The target is a UDP-glycosyltransferases domain-containing protein from Pentapetalae.

Target sequence: MESHSFYNGQKPHVVCVPYPAQGHINPMLKLAKLLHARGFHITFVNTIYNHNRLLRSCGPNALDGIPSFRFESIPDGLPETHVDAMQDTTALCQSTMKNCLAPLKELLRRINARDDIPPVSCIVYDDCMSFALDAAEELGVLRLLFWTTSACGFMAYIHFYLFIEKGLCPVKGG

Starting minibinder: SILIIRIQPSNESEEILLNIAYVILHDFFGVDDLSFLEKVDSKDLKSIIIRKEGDKLYVEITNKDGSVELLEVDLN

Computed backbone of the complex, before any changes:
């Protein structure tokens, strides 16, 4: 594959929006690095909480990036910025869904307004960051769902989706 | 655990979609023989779903006409 050189001089730009937990961030970052090695421009979006956590653990320059691989941050909407040992709760997912769309749209607008970086071509998003799908559809760009789960988690999600979509809620005999 | 990647096309270039699929299949998952991807017409494409389960990879290509191509690749 000879994809690291694009004919019209445009470098496709991929914006990556992981769910802000290590088990989701690390694999999406791996994909982002592989895309970058093939000539894609990358913007990787962390929450402000995780951005600051990484700077504390890895140094103040850890997220400087390079011109073609940038790190950006958005707020997660939680009212507390205290040390949090666990955040794989429904509350974090619900907070990001309620509060991250507007900051993400503003970030995407700023990216597309710059003439020194390519416009956005693709948004890679985690299932728990599904608000990013709305942003991608508004821009008319490629959408890539990147979802880690167990087989049991996937089957439960599909059953819940069919249950809600089909209106198959149990009748209470009443 | 399961990793699911779904690629959905836009009005953008077909080459961007196929280049990304190549990176995922070849670079991320280590699939060497990607000749099946050469046959994919992104204009007809509804989705590509790539599912890793253990040492197997399942690729489901769904076209807008409803046709589905299913492939299984051993990663070892």
């Amino acid at each position: 594959m000879e994809s690291h050189s694009f004919y019209n001089g445009q470098k496709p730009h991929v914006v990556c929006v992981p769910y802000p937990a290590q088990g989701h961030i690390n694999p999406m970052l791996k994909l982002a690095k592989l895309l970058h090695a093939r000539g894609f421009h990358i913007t990787f979006v962390n929450t402000i909480y995780n951005h600051n956590r990484l700077l504390r653990s890895c140094g103040p320059n850890a997220l400087d990036g390079i011109p073609s691989f940038r790190f950006e941050s958005i707020p997660d909407g939680l009212p507390e910025t205290h040390v949090d040992a666990m955040q794989d709760t429904t509350a974090l997912c619900q907070s990001t869904m309620k509060n991250c769309l507007a900051p993400l749209k503003e970030l995407l607008r700023r990216i597309n307004a710059r003439d020194d970086i390519p416009p956005v071509s693709c948004i890679v998003y985690d299932d728990c960051m599904s608000f990013a799908l709305d942003a991608a559809e508004e821009l008319g760009v490629l959408r890539l769902l990147f979802w880690t789960t167990s087989a049991c988690g996937f089957m439960a999600y599909i059953h819940f989706y069919l249950f809600i979509e089909k209106g198959l809620c149990p009748v209470k005999g009443g | 655990s399961i990793l699911i990647i779904r690629i959905q096309p836009s009005n953008e270039s077909e080459e961007i979609l196929l280049n990304i699929a190549y990176v995922i299949l070849h670079d991320f998952f280590g699939v060497d023989d990607l000749s099946f991807l050469e046959k994919v017409d992104s204009k007809d494409l509804k989705s590509i779903i790539i599912r890793k389960e253990g040492d197997k990879l399942y690729v489901e290509i769904t076209n807008k006409d409803g046709s589905v191509e299913l492939l299984e690749v051993d990663l070892n």

All the structures and binding outcomes here are computational estimates, and none has been measured.

## Step 1: F28L

The binder's F28 sits on its first helix, against the target's K30, L31, L34 and F146. Swapping it for leucine is predicted to leave binding about the same, so the starting design remains the current lead. L28 still reaches the target's K30 and L34 but loses L31 and F146. A smaller hydrophobic side chain appears to be enough here.

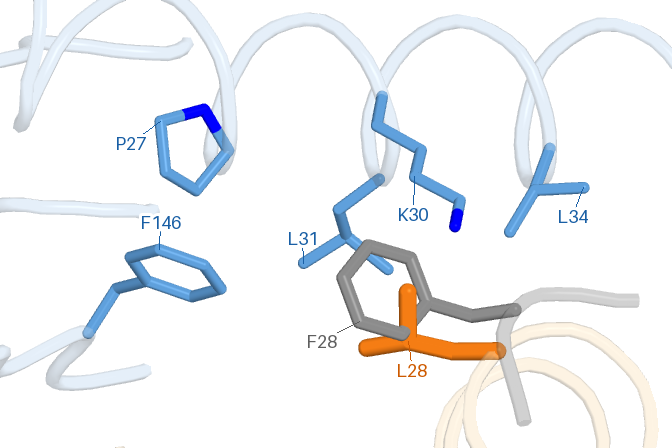
F28L beside the target's P27, K30, L31, L34 and F146, with the old side chain in gray, the new one in orange and target residues in blue. The close-ups each come from a single predicted structure, whose polar contacts are dashed; a bond that most other predictions lack is treated as absent in the text.

## Step 2: I2V/Q8I

At either end of the binder's first strand, I2 and Q8 make backbone hydrogen bonds with the target's T149 and R143, respectively. Both also rest against those partners, and I2 reaches the target's A151. The calculation has no real preference for the double mutant, and the lead stays. V2 and I8 preserve all these contacts, probably because backbone pairing can survive a change of side chain.

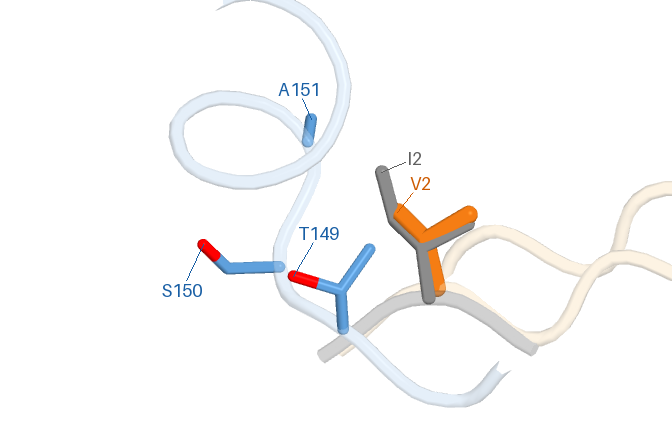
I2V near the target's T149, S150 and A151.

## Step 3: P9V/F28P

The backbone of the binder's P9 accepts a hydrogen bond from the target's R143, while F28 lies among the target's K30, L31, L34 and F146. Together the mutations are predicted to diminish binding sharply and are dropped. The variant cannot be placed reliably on the target. Proline may disrupt the helix at 28, and losing it at 9 may loosen the loop, but the two effects cannot be separated.

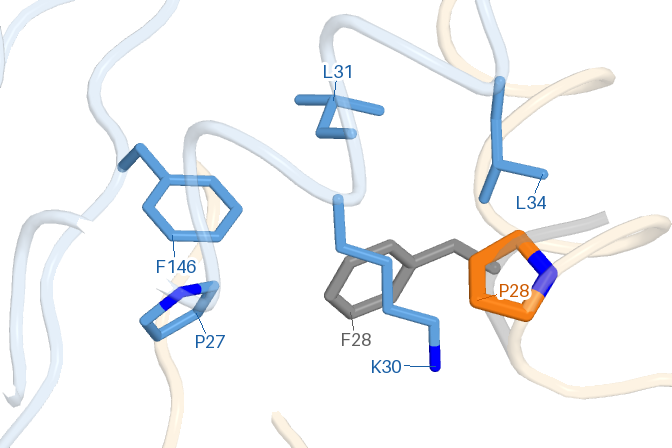
F28P, overlaid on the earlier design's pose, with the target's P27, K30, L31, L34 and F146.

## Step 4: Y22V/V23D

On the binder's first helix, Y22 touches the target's M1, and V23 nestles against the target's L34, L35 and R38. The calculation strongly disfavors this pair, so the lead is unchanged. Again no trustworthy binding pose emerges. A plausible cause is the cost of burying aspartate beside leucines, even with an arginine nearby, though Y22V may contribute.

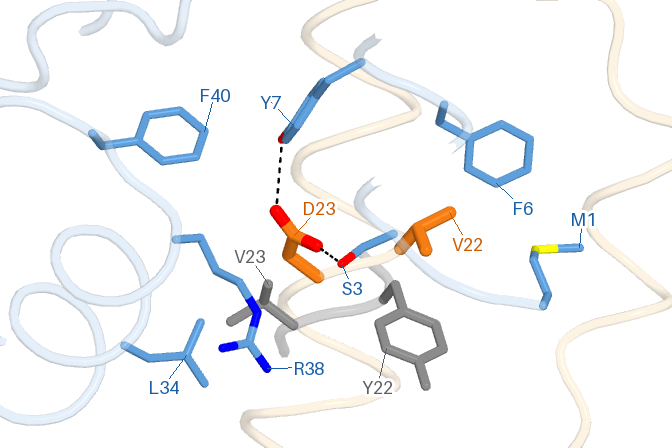
Y22V/V23D with target residues including M1, L34, R38 and F40.

## Step 5: I4Y

The binder's I4 pairs its backbone with the target's W147 and leans on that residue. With tyrosine here, predicted binding hardly moves, and the mutation is not kept. Y4 holds the same contacts and adds the target's L145. There seems to be room for a ring, but little reward for it.

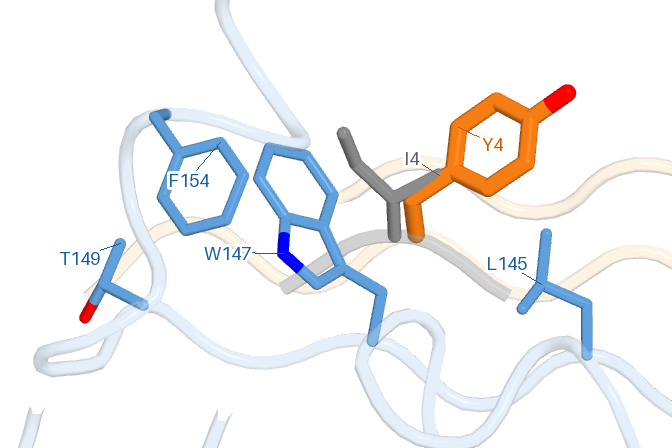
I4Y alongside the target's L145, W147, T149 and F154.

## Step 6: N19L/F28E

The binder's N19, on the first helix, only grazes the target's S3, F6 and F40, whereas F28 is well seated against K30, L31, L34 and F146. This combination is predicted to diminish binding greatly and is discarded.

L19 settles against the target's F40. E28 forms a salt bridge with the target's K30 and keeps L34, but loses L31 and F146. F28L gave up those same contacts without harm, so the likelier problem is a charge in a greasy site, although N19L could share the blame.

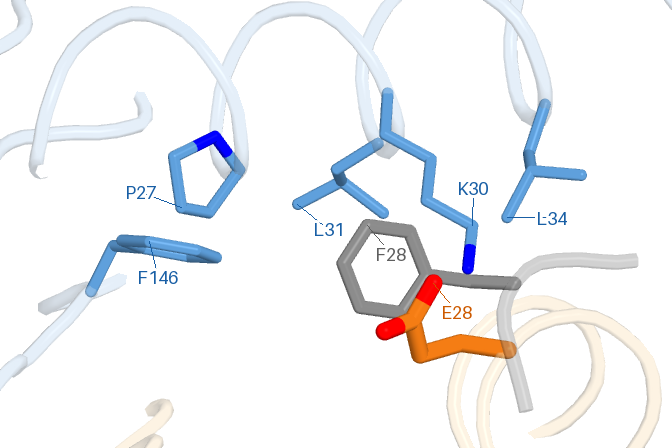
F28E among the target's P27, K30, L31, L34 and F146.

## Step 7: N11Q/N19K

Both binder asparagines make only glancing contact, N11 with the target's G140 and N19 with its S3, F6 and F40. The mutations are neither favored nor disfavored, and the starting design still leads. Q11 finds no consistent partner, while K19 lies along the target's R38 and F40 and hydrogen-bonds to the R38 backbone. These gains may be offset by the binder's S10 and Y22 losing touch with the target's V141 and M1.

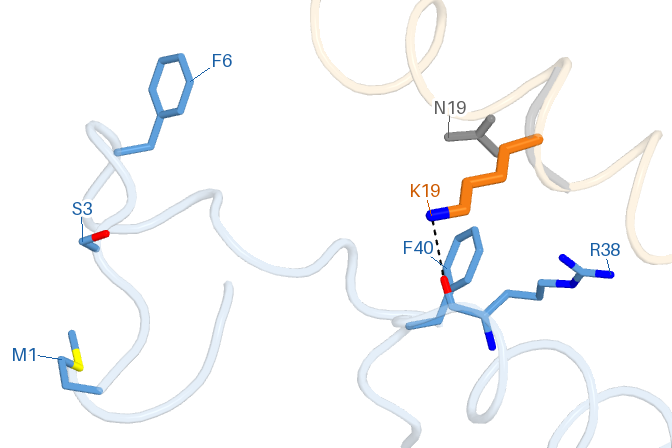
N19K with the target's M1, S3, F6, R38 and F40.

## Step 8: E12K

E12, in the loop after the binder's first strand, brushes the target's S121, G140 and V141. Reversing its charge has little predicted effect on binding, so glutamate stays. K12 touches the target's G140 and hydrogen-bonds to the backbone of L139. Such a bond at the rim probably gains little over one with water.

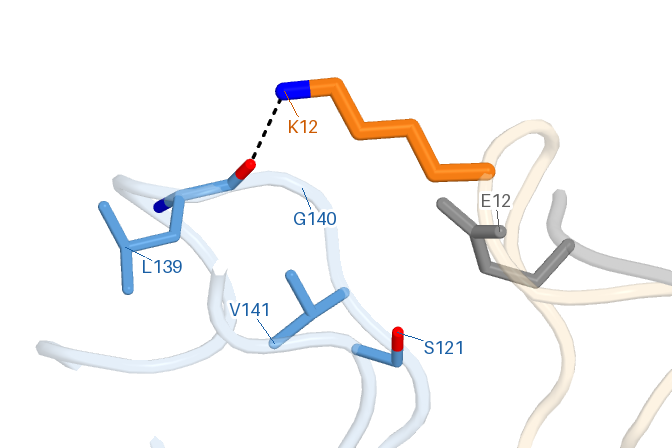
E12K next to the target's S121, L139, G140 and V141.

## Step 9: N19D

This mutation puts a negative charge on the binder's N19, which skims the target's S3, F6 and F40. It is predicted to boost binding, and the N19D design becomes the current lead.

D19 itself makes only faint contact with the target's S5 and F40. The gains lie earlier in the binder, where S13 hydrogen-bonds to the backbone of the target's S121 and I16 meets the target's S121 and L142. The helix may be seated better, though the contacts do not show why aspartate would cause that.

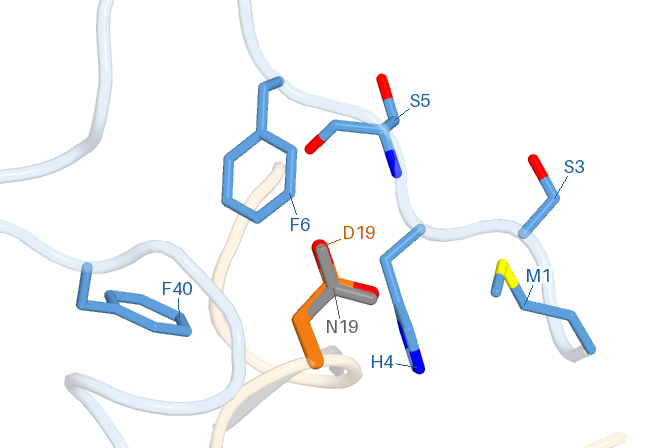
N19D near the target's M1, S3, H4, S5, F6 and F40.

## Step 10: R6K/S10A

The binder's R6 pairs with and rests on the target's L145, and hydrogen-bonds to Y125. Its S10 touches the target's G140 and V141, bonding to the G140 backbone. The calculation rates the variant level with the lead, which stays. K6 keeps L145 and trades Y125 for a salt bridge with the target's E165, while A10 retains only V141. Neither side-chain hydrogen bond looks essential, although the salt bridge may be compensating.

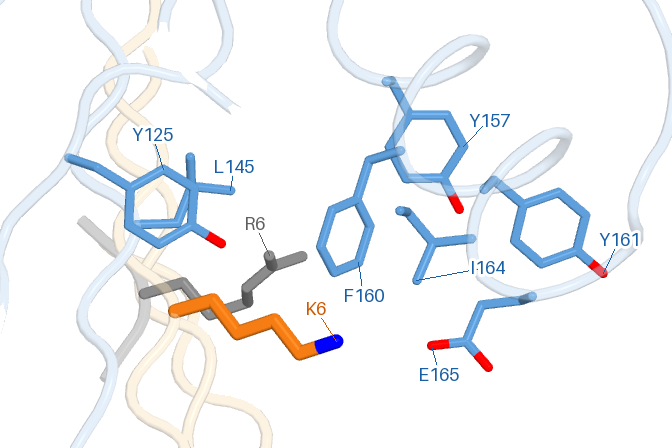
R6K with target residues including Y125, L145 and E165.

## Step 11: D19A

The lead's D19 is in only light contact with the target's S5 and F40. Trimming it to alanine is disfavored by the calculation, so aspartate is retained. A19 still grazes F40, but the binder's S13 and I16 lose the contacts with the target's S121 that arrived with N19D. This supports an indirect effect of position 19 on how the helix sits.

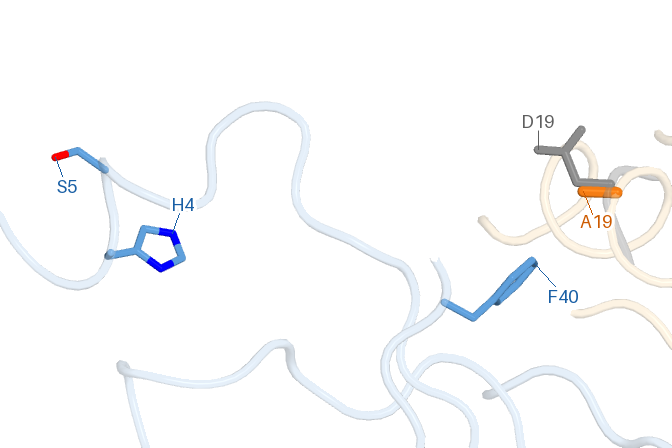
D19A beside the target's H4, S5 and F40.

## Step 12: L3N/Y22F

The binder's L3 lies against the target's F146 and T148, and in the current lead Y22 leans on the target's R38. The pair is predicted to diminish binding and is not carried forward.

N3 merely brushes the target's W147, and F22 its E2 and R38. The binder shifts, with I7 leaving the target's L142 and P9 losing its bond to R143. A small polar residue probably covers F146 poorly, but Y22F is not ruled out as a cause.

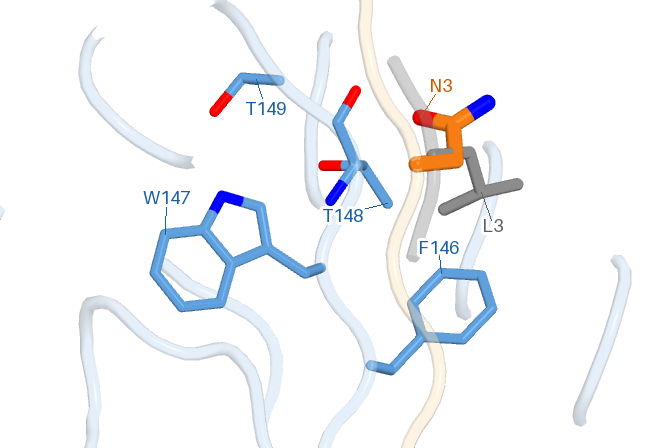
L3N with the target's F146, W147, T148 and T149.

## Step 13: Q8R

The binder's Q8 lies against the target's R143, and their backbones are hydrogen-bonded. Arginine here is predicted to diminish binding severely, leaving the lead in place.

R8 brings its positive charge close to R143, and their backbone pairing disappears. The pose moves, also breaking the bonds from the binder's I2 and S10 to the target's T149 and G140. Since uncharged isoleucine was tolerated in step 2, repulsion is the likely cause.

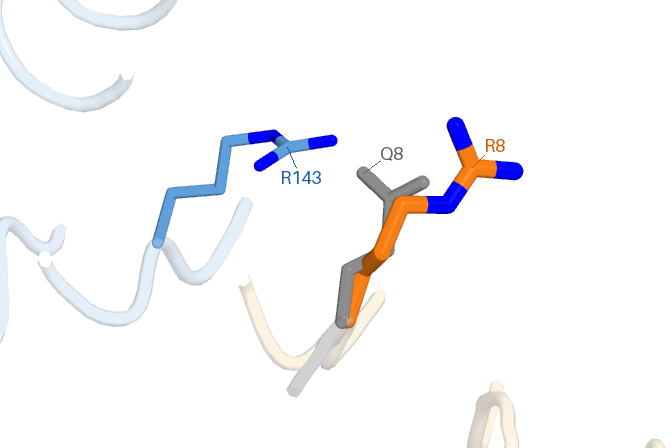
Q8R and the target's R143, with the old binder overlaid on the new pose.

## Step 14: D19P/Y22L

On the binder's helix, D19 skims the target's S5 and F40, and Y22 rests on the target's R38. Predicted binding is essentially unchanged by these mutations, and neither is adopted. P19 grazes F40 and L22 has no lasting partner, suggesting that the tyrosine is dispensable. The S121 contacts lost with alanine survive here, so a negative charge at 19 does not seem required. Why a helix-straining proline is tolerated remains unclear.

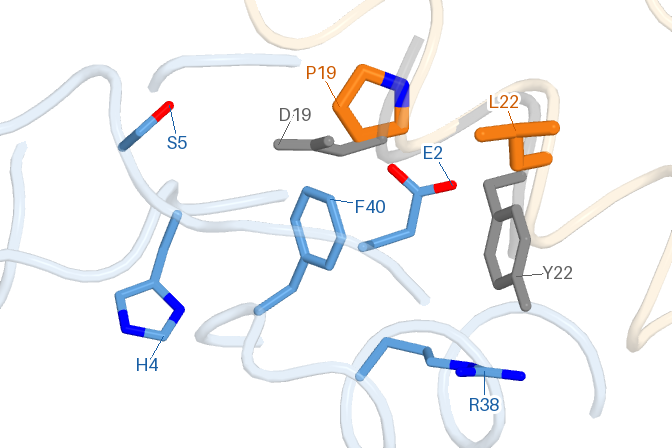
D19P/Y22L near the target's E2, H4, S5, R38 and F40.

## Step 15: R6W/I7E

In the binder's first strand, R6 hydrogen-bonds to the target's Y125 and the L145 backbone, while I7 covers the target's L142 and L144. The calculation disfavors the double mutant, and the lead holds.

W6 now occupies L142 and L144, and E7 forms a salt bridge with the target's R143. The backbone bonds to the target's L145 and T149 vanish, as does the contact between the binder's L3 and the target's F146. The strand seems to slip out of register, perhaps to keep glutamate off the leucines, though either mutation could drive this.

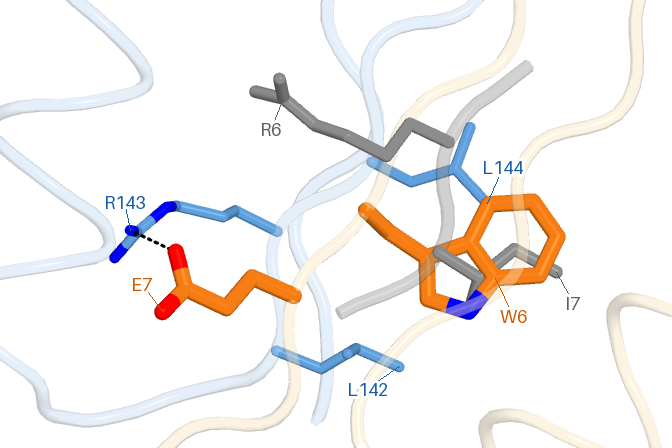
R6W/I7E with the target's L142, R143 and L144, the old binder overlaid on the new pose.

## Step 16: I2N/L3Y

The binder's I2 pairs with the target's T149 and touches T149, S150 and A151, while L3 sits on the target's F146 and T148. This pair is favored by the calculation and joins N19D in the current lead.

N2 keeps the T149 contacts, gives up S150 and A151, and adds a hydrogen bond from its backbone to T148. Y3 covers the same residues as leucine did, and the binder's I20 gains the target's L142. The extra bond or the broader ring may secure this end of the strand, but neither mutation is tested alone.

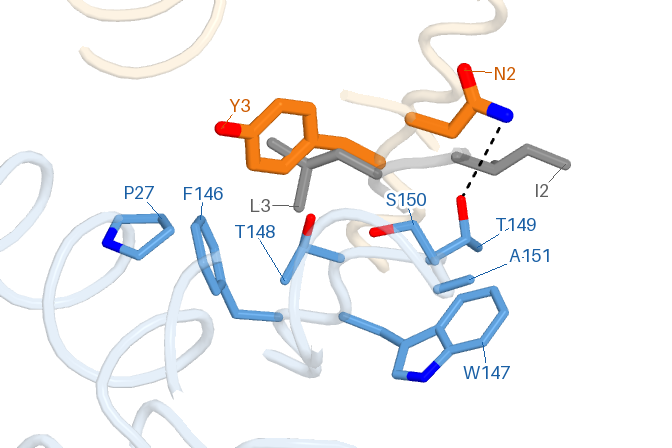
I2N/L3Y with the target's P27 and the stretch from F146 to A151.

## Step 17: S10T

The binder's S10 hydrogen-bonds to the backbone of the target's G140 and touches V141. Threonine makes no appreciable difference to predicted binding, so serine remains. T10 rests on G140 and V141, and bonds instead to the V141 backbone and the target's R143. Elsewhere, the binder's R6 and I20 lose the target's Y125 and L142, so the changes may simply cancel.

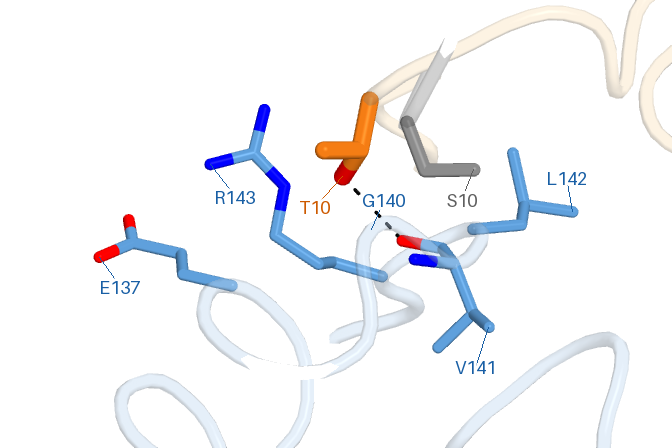
S10T among the target's E137, G140, V141, L142 and R143.

## Step 18: Q8E

This mutation places an acid at the binder's Q8, which pairs with and lies against the target's R143. The calculation finds little to choose between the two, and the lead is kept. E8 preserves the pairing and adds a salt bridge with R143, while the binder's R6 loses its bond to the target's Y125. Water may blunt the attraction, and avoiding a like charge appears to matter more than supplying the opposite one.

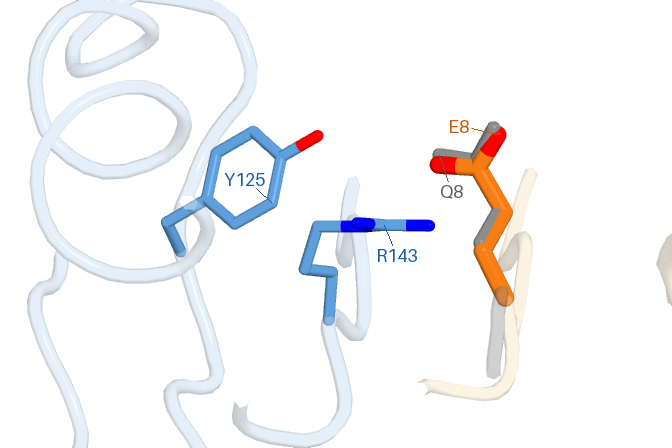
Q8E with the target's Y125 and R143, the old binder overlaid on the new pose.

## What this target wants

The best design is I2N/L3Y/N19D, which is predicted to bind better than the start and has a confidently modelled interface.

Final sequence: SNYIIRIQPSNESEEILLDIAYVILHDFFGVDDLSFLEKVDSKDLKSIIIRKEGDKLYVEITNKDGSVELLEVDLN

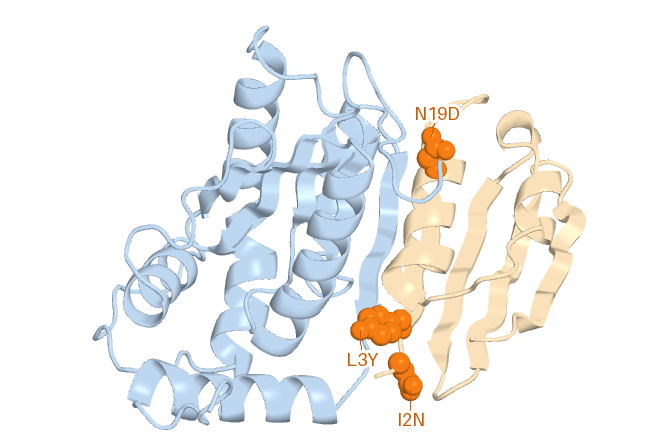
The final complex, with the target in pale blue, the binder in pale orange and side chains that differ from the start as orange spheres.

The predictions favor a binder strand that stays in register, with positions 2, 4, 6 and 8 pairing with the backbone of the target's T149, W147, L145 and R143. Those positions allow some variety, and the best design has asparagine at 2. Between them, binder positions 3, 5 and 7 cover the target's F146, L144 and L142 with hydrophobic or aromatic side chains. Variants with asparagine at 3 or glutamate at 7 are disfavored, each alongside a second mutation. Position 8 can be neutral or acidic, but arginine facing the target's R143 should be avoided.

The binder's helix supplies the rest of the hydrophobic surface. Its I16, L17 and I20 gather around the target's L142, while I20, V23 and F28 cover the target's L31, L34, L35 and F40. The binder's D27 adds a salt bridge to the target's R38, although I5, I16, L17, I20 and D27 are never varied. The calculations favor keeping 23 and 28 hydrophobic, with phenylalanine or leucine at 28, since variants carrying an acid at either site or proline at 28 fare much worse.

At the edge, aspartate at binder position 19 is favored over asparagine and alanine, apparently for indirect reasons. Positions 10, 11, 12 and 22 look more forgiving, and extra hydrogen bonds in the loop bring no clear predicted gain.